The target was a bacterial gamma-butyrobetaine hydroxylase-like N-terminal domain-containing protein.

Target sequence: MGISRPRPIEIKRLPELPGLRVAWSDGHVSLFEGRALRLACPCATCIEEWSGEPILDPSTVPERVSAEDIQLVGLYGIRIGWSDGHGTGIYTFERLRALCPCETCASGRPGAAGAQRSSS

Starting antibody Fv, numbered sequentially along each chain: VH: EVQLVQSGAEVKKPGSSVKVSCKASGGSFSDSAISWVRQAPGQGLEWMGVIKLIFGNTNYAQKFQGRVTITADESTSTAYMELSSLRSEDTAVYYCARKEFTSDPFDSWGQGTLVTVSS VL: NFMLTQPHSVSESPGKTVTISCTRSSGSIVMFEVQWYQQRPGSAPTTVIYEFSKRPSGVPDRFSGSIDSSSNSASLTISGLKTEDEADYYCQSDDESGNNVVFGGGTKLTVL

A model of the two together, with the target as the first chain:
Amino acid sequence: MGISRPRPIEIKRLPELPGLRVAWSDGHVSLFEGRALRLACPCATCIEEWSGEPILDPSTVPERVSAEDIQLVGLYGIRIGWSDGHGTGIYTFERLRALCPCETCASGRPGAAGAQRSSS
Amino acid sequence: EVQLVQSGAEVKKPGSSVKVSCKASGGSFSDSAISWVRQAPGQGLEWMGVIKLIFGNTNYAQKFQGRVTITADESTSTAYMELSSLRSEDTAVYYCARKEFTSDPFDSWGQGTLVTVSS
Amino acid sequence: NFMLTQPHSVSESPGKTVTISCTRSSGSIVMFEVQWYQQRPGSAPTTVIYEFSKRPSGVPDRFSGSIDSSSNSASLTISGLKTEDEADYYCQSDDESGNNVVFGGGTKLTVL
């Protein structure tokens, strides 16, 4: 039996943060800061497709970069038009949920701060 | 540009149910969120709930939980709102309102459907 | 749950400016975009401001929107009032869950 992935029930731009709010079918809410989400763009000009290594230089991304346009891509993701002119990445809903910055989601990712290493 | 056309006025007895339709045209129905909003005579706008067509998700205001059902038929581009166990205070104009799933404003409103509940 | 509080009514003369406030009772207003709707008697509402301050095509630039984070409020300002602006005005925002839409109580604008 597979675990059902939460699906977005609402996606809203937050112009003052700036950022993006996603409400999920399981009741979770993700609040993405615009710059953090822009830095996580999965397109081929931002991330090396095979290795996953970042190509995007963070110093080129404005502090207050914002989502200006959001378009649905099929039933699986969104394309975001950014205020810095970038718009080629497709953020799948699976990827958006994996990027959620809240303490619960962040502590579950590899390399999360505060993980206790075993010692001998 | 999306147009929303609602079914006609209804007169109902207390304890009965009403089902109002909202037919969409002139745009994509499948990426819509269709909300239902009512307005009692001389009162403000009251949001009742929504259906989001991309996944068929519904969400209802707590006040109406258990009495309201919102559905849609994609083949006819029509949303429906059914309110059960009607009372005199349910007398109101019922609006459907549409927005794109990823957009903020309601970009279309239906013309409204007067439902009168009288004994 | 939260409320959006508007004055019950405002009035002003043609050619003047009126401001209608919309105060959010909980959660920071800057986190939840505010829309404004105009409703003339017997008609469905129409959008006059969205995303705090943006105007849809066809809405005159004498309609403007603003926010004040210190009072946790949004405002609709109508300058150069015309008699056709006489209507009810509603603000709208979402609750903190993002699942529910909330309307303010409405403000009746009378143009004397």
């Amino acid at each position: 039996m597979g675990i059902s992935r939460p699906r977005p029930i609402e996606i809203k731009r937050l112009p003052e943060l700036p950022g993006l709010r996603v409400a999920w079918s399981d009741g979770h809410v993700s609040l993405f800061e615009g710059r953090a989400l822009r830095l996580a763009c999965p397109c081929a000009t931002c991330i090396e497709e095979w290795s996953g290594e970042p190509i995007l230089d963070p110093s080129t991304v404005p502090e207050r970069v914002s989502a200006e346009d959001i378009q649905l891509v099929g039933l699986y993701g969104i394309r975001i038009g950014w205020s810095d002119g970038h718009g080629t990445g497709i953020y799948t809903f699976e990827r958006l949920r994996a990027l959620c910055p809240c303490e619960t989601c962040a502590s579950g990712r590899p390399g999360a701060a505060g993980a206790q290493r075993s010692s001998s | 540009e999306v147009q929303l056309v609602q079914s006609g006025a209804e007169v109902k007895k207390p304890g009965s149910s009403v089902k109002v339709s909202c037919k969409a045209s002139g745009g994509s129905f499948s990426d819509s969120a269709i909300s239902w909003v009512r307005q009692a005579p001389g009162q403000g706008l009251e949001w009742m709930g929504v259906i989001k067509l991309i996944f068929g998700n519904t969400n209802y205001a707590q006040k109406f939980q258990g009495r309201v059902t919102i559905t849609a038929d994609e083949s006819t581009s029509t949303a429906y709102m059914e309110l059960s166990s009607l009372r005199s205070e349910d007398t109101a104009v019922y609006y459907c309102a549409r927005k794109e799933f990823t957009s903020d404003p309601f970009d279309s409103w239906g013309q409204g459907t007067l439902v009168t509940v009288s004994s | 749950n939260f409320m959006l509080t508007q004055p019950h009514s405002v009035s002003e003369s043609p050619g003047k400016t009126v401001t209608i406030s919309c105060t959010r009772s909980s959660g920071s207003i800057v986190m939840f975009e505010v829309q404004w709707y105009q409703q003339r008697p017997g008609s469905a509402p129409t959008t006059v401001i969205y995303e705090f301050s943006k105007r849809p095509s066809g809405v005159p630039d004498r309609f403007s929107g603003s926010i004040d984070s210190s009072s946790n409020s949004a405002s609709l300002t109508i300058s150069g009032l015309k008699t056709e602006d006489e209507a009810d005005y509603y603000c709208q925002s979402d609750d903190e869950s993002g699942n529910n839409v909330v309307f303010g109580g409405g403000t009746k604008l009378t143009v004397l």

All structures and binding outcomes here were computed predictions, not laboratory measurements.

The first mutant carried heavy-chain F101I, and its predicted affinity was far lower than that of the starting design, the initial reference. Phe101 in CDR-H3 had rested against the target's Ile9, Ile11 and Leu72. The mutant could not be placed reliably, so I could only infer that, in this starting design, the smaller, branched isoleucine covered that hydrophobic patch poorly.

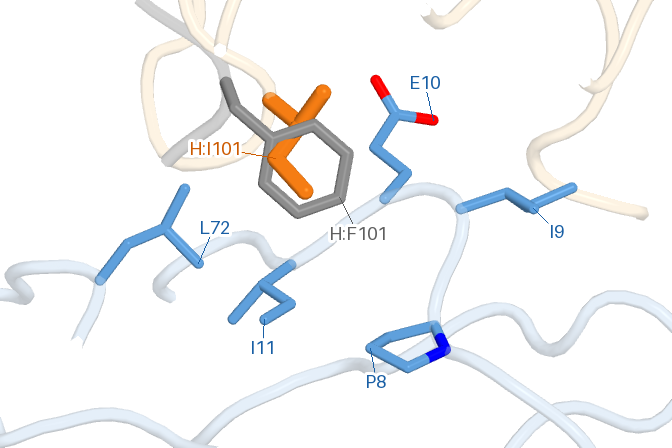
Heavy-chain F101I, with the old side chain gray, the new one orange, and target residues including Ile9, Ile11 and Leu72 blue. Here and below, any dashes link polar atoms that lie close in one sampled model; the discussion ignores those that don't recur across predictions.

Heavy-chain F101K with light-chain F52W also sent computed binding sharply down. Lysine put a charge where the ring had met nonpolar side chains, while tryptophan enlarged a CDR-L2 residue that had only grazed target Glu16. No dependable complex emerged, and the two effects could not be separated.

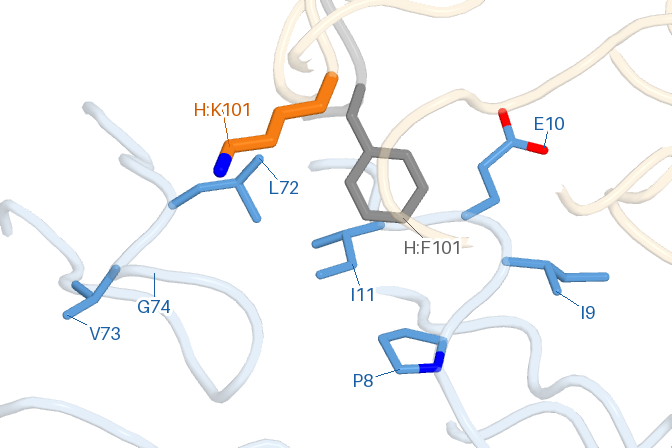
Heavy-chain F101K, overlaid on the reference pose near target Ile9, Ile11 and Leu72.

With heavy-chain F55Y and light-chain N99D, predicted affinity was much lower. Phe55 in CDR-H2 had nestled against target Arg7, Pro8 and Phe93, and Asn99 in CDR-L3 had brushed target Ile9 and Glu10. The added hydroxyl may have fitted badly, or the aspartate may have repelled Glu10, but the pose was too uncertain to tell.

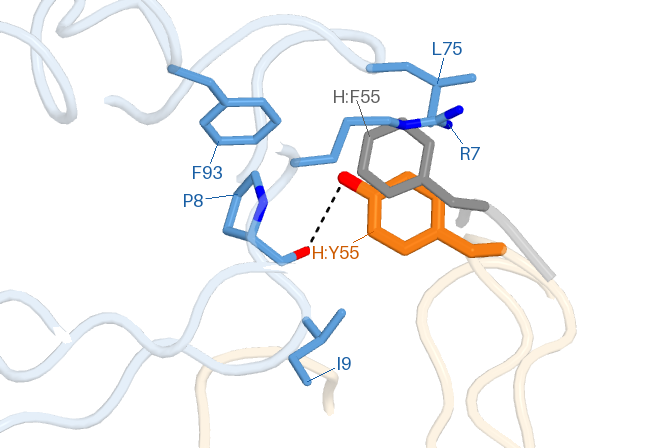
Heavy-chain F55Y beside target Arg7, Pro8 and Phe93.

Computed binding went down when heavy-chain K52I was combined with light-chain M31L and D94E. Isoleucine could replace neither Lys52's hydrogen bond to the target's Ile9 backbone nor its salt bridge with Glu10. On the light chain, Met31 had made only glancing contacts, while Asp94 had paired with target Lys12 close to the like-charged Glu10. Losing the lysine was a plausible cost, though there was no trustworthy pose to check.

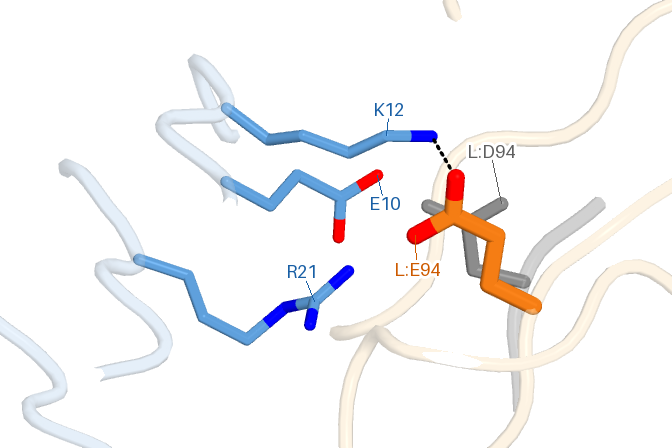
Light-chain D94E among target Glu10, Lys12 and Arg21.

The light-chain mutations M31G, F52N and N99V gave higher predicted affinity, and this mutant became the reference. Met31 in CDR-L1 had skimmed target Leu14, Leu17 and Arg21, whereas Gly31 just reached Pro15 and Glu16. Asn52 made no persistent contact, and Val99 brushed target Glu10. All three positions were marginal before and after, so the contacts did not explain the gain.

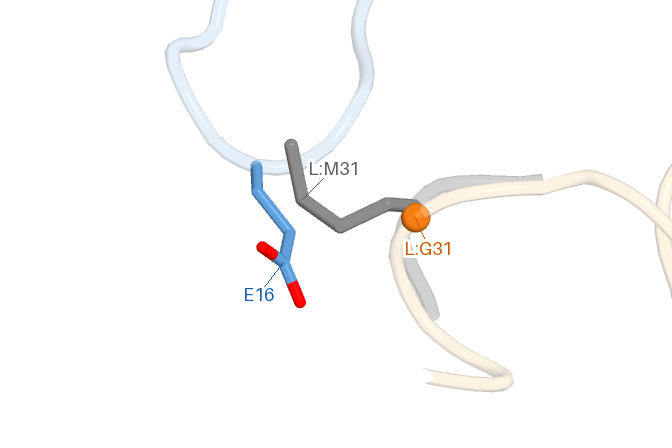
Light-chain M31G near target Glu16, with the previous binder overlaid on the new pose.

On that background, heavy-chain F55K and N57T with light-chain D94Y drove computed binding far down. The mutations removed the ring lying against target Arg7, Pro8 and Phe93, altered a CDR-H2 contact with target Ile9, and took away the acid paired with target Lys12. Lys55 might also have repelled Arg7, but the binding geometry was unresolved.

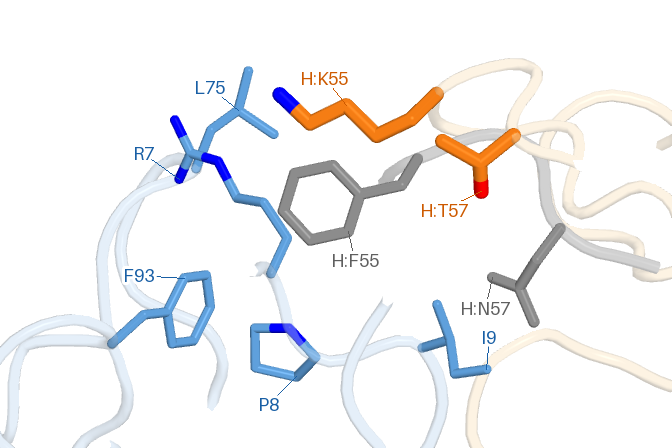
Heavy-chain F55K and N57T with target Arg7, Pro8, Ile9 and Phe93.

Heavy-chain F55L with light-chain E33N sent computed binding up, and both were carried forward. Leu55 stayed nonpolar but made only light contact with target Arg7, Pro8 and Leu75. Glu33 in CDR-L1 had formed a salt bridge with target Arg13 and leaned on Pro15; Asn33 instead hydrogen-bonded to the Arg13 backbone. Target Lys12 gained a hydrogen bond to the heavy-chain Ser103 backbone but lost its salt bridge to light-chain Asp94, and heavy-chain Ile54 left target Leu75. The new bonds along this target strand may have outweighed the losses, though neither mutation was tested alone.

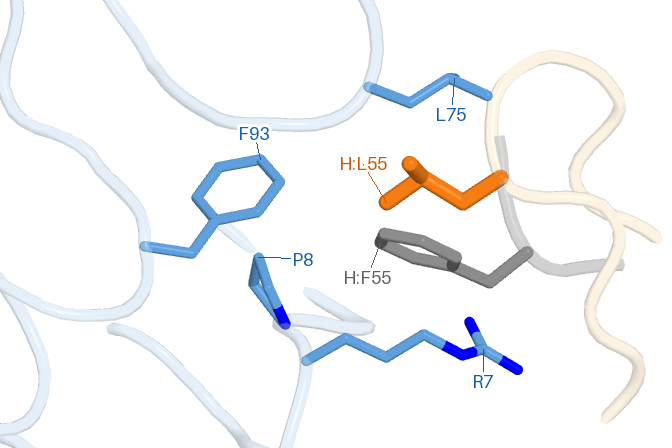
Heavy-chain F55L beside target Arg7, Pro8, Leu75 and Phe93.

Predicted affinity was far lower for heavy-chain S103W with light-chain F32Q. Ser103 had supplied that backbone bond to target Lys12, and Phe32 had lain against target Arg21. Tryptophan may have crowded the strand, and glutamine lacked the aromatic face that suits arginine, but no reliable pose supported either reading.

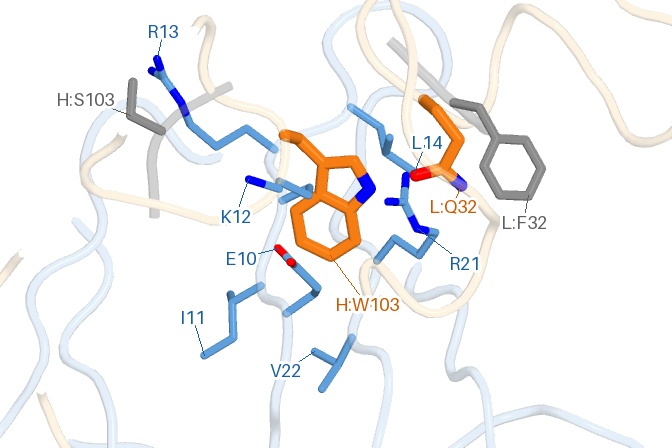
Heavy-chain S103W and light-chain F32Q, overlaid on the reference pose near target Lys12, Arg13 and Arg21.

The heavy-chain pair K99W and S103I brought computed binding down. Trp99 settled against target Lys12, removing the like-charge encounter made by Lys99. However, Ile103 lost the backbone bond to Lys12, heavy-chain Phe101 came off target Ile9, and light-chain Val99 came off target Glu10. Both mutants with a bulkier residue 103 had now fared worse, suggesting a preference for a small one, although each carried a second mutation.

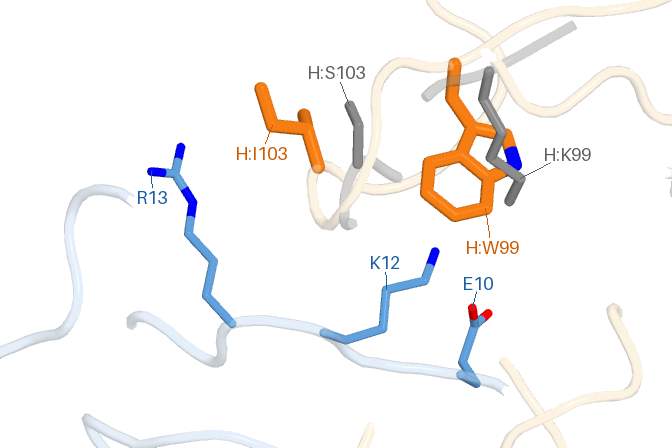
Heavy-chain K99W and S103I with target Glu10, Lys12 and Arg13.

Light-chain G31F alone made predicted affinity higher and gave the next reference. Gly31 had by then acquired a backbone hydrogen bond to target Arg21. Phe31 kept it and laid its ring against target Leu17 and Leu31, while light-chain Asn52 gained a hydrogen bond to target Glu16. Covering two leucines that glycine could not reach was the likeliest source of the gain.

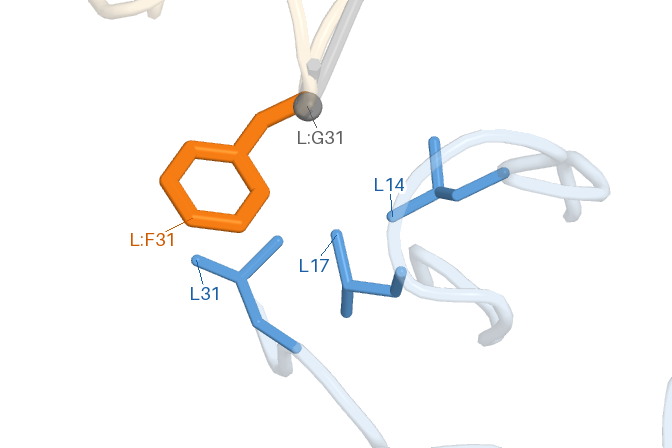
Light-chain G31F with target Leu14, Leu17 and Leu31.

Light-chain F31Y and N33D left predicted affinity about the same, so the reference stood. Tyr31 reproduced the contacts of Phe31. Asp33 exchanged the bond to the target's Arg13 backbone for salt bridges with Lys12 and Arg21. Heavy-chain Lys99 also paired with target Glu10, and light-chain Asp94 with target Lys12, but the heavy-chain Ser103 bond disappeared. The extra charge pairs apparently did no more than offset the lost hydrogen bonds.

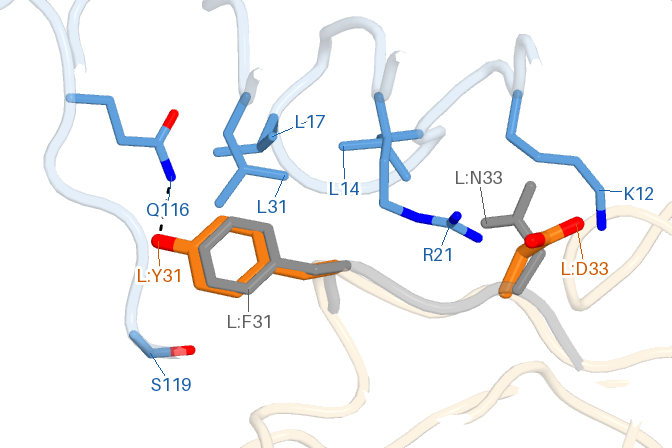
Light-chain F31Y and N33D with target Lys12, Leu17, Arg21 and Leu31.

Combining heavy-chain F101Y and D104F with light-chain E51Y took computed binding steeply down. Asp104 and Glu51 had formed salt bridges with target Lys12 and Arg13, respectively, which aromatic rings could not preserve. Tyr101 also added a hydroxyl to the ring at the hydrophobic patch. I suspected the lost acids, but the mutant had no credible pose.

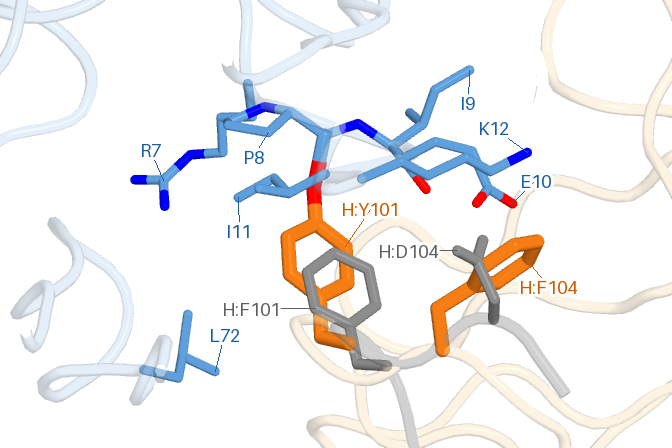
Heavy-chain F101Y and D104F near target Ile9, Ile11, Lys12 and Leu72.

For heavy-chain N59G, predicted affinity was lower. Asn59 in CDR-H2 had merely grazed target Ile9, and glycine made no lasting contact. Heavy-chain Ile54 lost target Leu72 and light-chain Val99 lost Ile9, while the heavy chain gained packing against target Arg7, Pro8 and Lys12. Such scattered changes suggested that glycine had loosened the loop and shifted the fit.

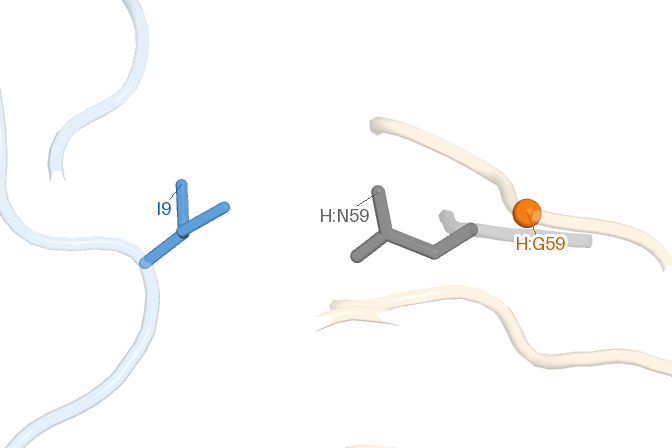
Heavy-chain N59G beside target Ile9.

Computed binding hardly moved with heavy-chain F101P and light-chain V30Y, and neither was kept. Pro101 retained target Leu72 but gave up Ile9 and Ile11, and heavy-chain Leu55 also reached Leu72. Where Val30 had simply rested on target Glu16, Tyr30 added a hydrogen bond to its backbone and contact with Leu17. Either these gains balanced a loss, or this reference depended little on Phe101.

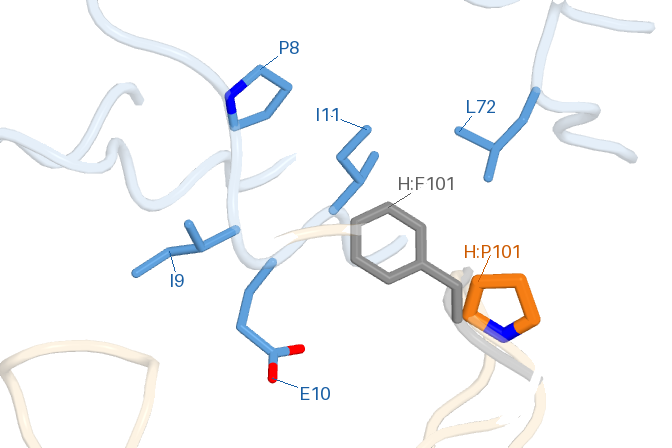
Heavy-chain F101P near target Ile9, Ile11 and Leu72.

A mutant with light-chain E51F, D94W and S97Y had lower predicted affinity. Phe51 lay against target Arg13 and Pro15, and Trp94 against Lys12. Ser97 had skimmed target Ala23 and Val29, whereas Tyr97 reached Ile9 and Gly27 and hydrogen-bonded to the Trp24 backbone. The added packing seemingly failed to repay two lost salt bridges, from Glu51 to target Arg13 and from Asp94 to its partner in the reference, target Arg21.

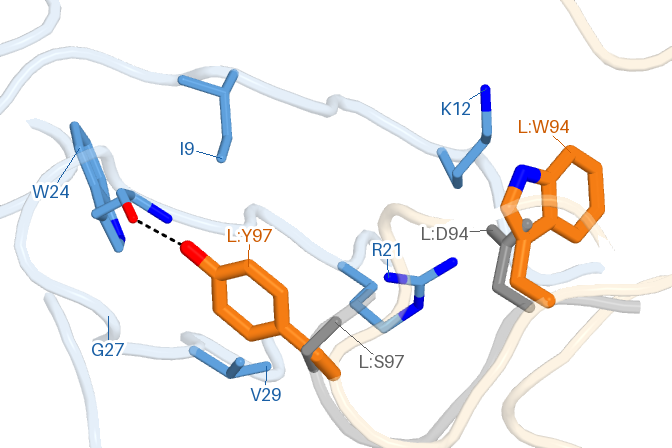
Light-chain S97Y and D94W with target Ile9, Lys12, Arg21, Trp24 and Gly27.

Heavy-chain F101D left predicted affinity essentially unchanged and was not adopted. Asp101 held none of the ring's contacts, and heavy-chain Thr102 lost target Ile70, but heavy-chain Leu55 picked up target Ile9 and Leu72. That compensation, along with the remodelled light-chain contacts, may explain why the ring was dispensable here when replacing it in the starting design had been so costly.

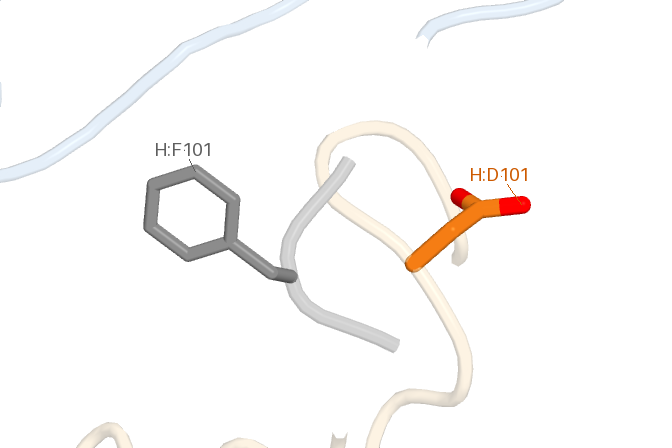
Heavy-chain F101D, with the previous binder overlaid on the new pose and no target residue near enough to draw.

The best design was therefore the reference established by light-chain G31F. It differed from the start by heavy-chain F55L and light-chain M31F, E33N, F52N and N99V. Its predicted affinity was far higher than the start's, and its interface was modelled with confidence.

Its sequence was: VH: EVQLVQSGAEVKKPGSSVKVSCKASGGSFSDSAISWVRQAPGQGLEWMGVIKLILGNTNYAQKFQGRVTITADESTSTAYMELSSLRSEDTAVYYCARKEFTSDPFDSWGQGTLVTVSS VL: NFMLTQPHSVSESPGKTVTISCTRSSGSIVFFNVQWYQQRPGSAPTTVIYENSKRPSGVPDRFSGSIDSSSNSASLTISGLKTEDEADYYCQSDDESGVNVVFGGGTKLTVL

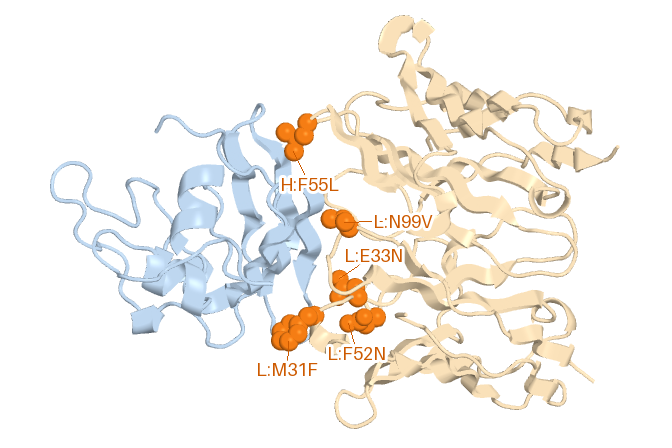
The whole final complex, with the target pale blue, the binder pale orange and side chains that differ from the start as orange spheres.

Overall, the predictions favored polar contacts along the target's Ile9 to Arg13 stretch, with nonpolar cover nearby. Hydrogen bonds involving backbone atoms came from heavy-chain Lys52, which also paired with target Glu10, the small heavy-chain Ser103, and light-chain Asn33. Acids at heavy-chain 104 and light-chain 51 and 94 matched target Lys12, Arg13 and Arg21. An aromatic ring at light-chain 31, over target Leu17 and Leu31, was the only gain traced to a single mutation, and neighbouring light-chain Phe32 covered Arg21. Heavy-chain Ile54, Leu55 and Phe101 covered target Ile9, Ile11, Leu72 and Leu75, with position 101 tolerating proline or aspartate in the improved background.

The predictions disfavored glycine at heavy-chain 59. On the weaker evidence of combined mutations, they also argued against replacing those acids with aromatics, removing heavy-chain Lys52 or light-chain Phe32, enlarging heavy-chain 103, or putting lysine or tyrosine at heavy-chain 55.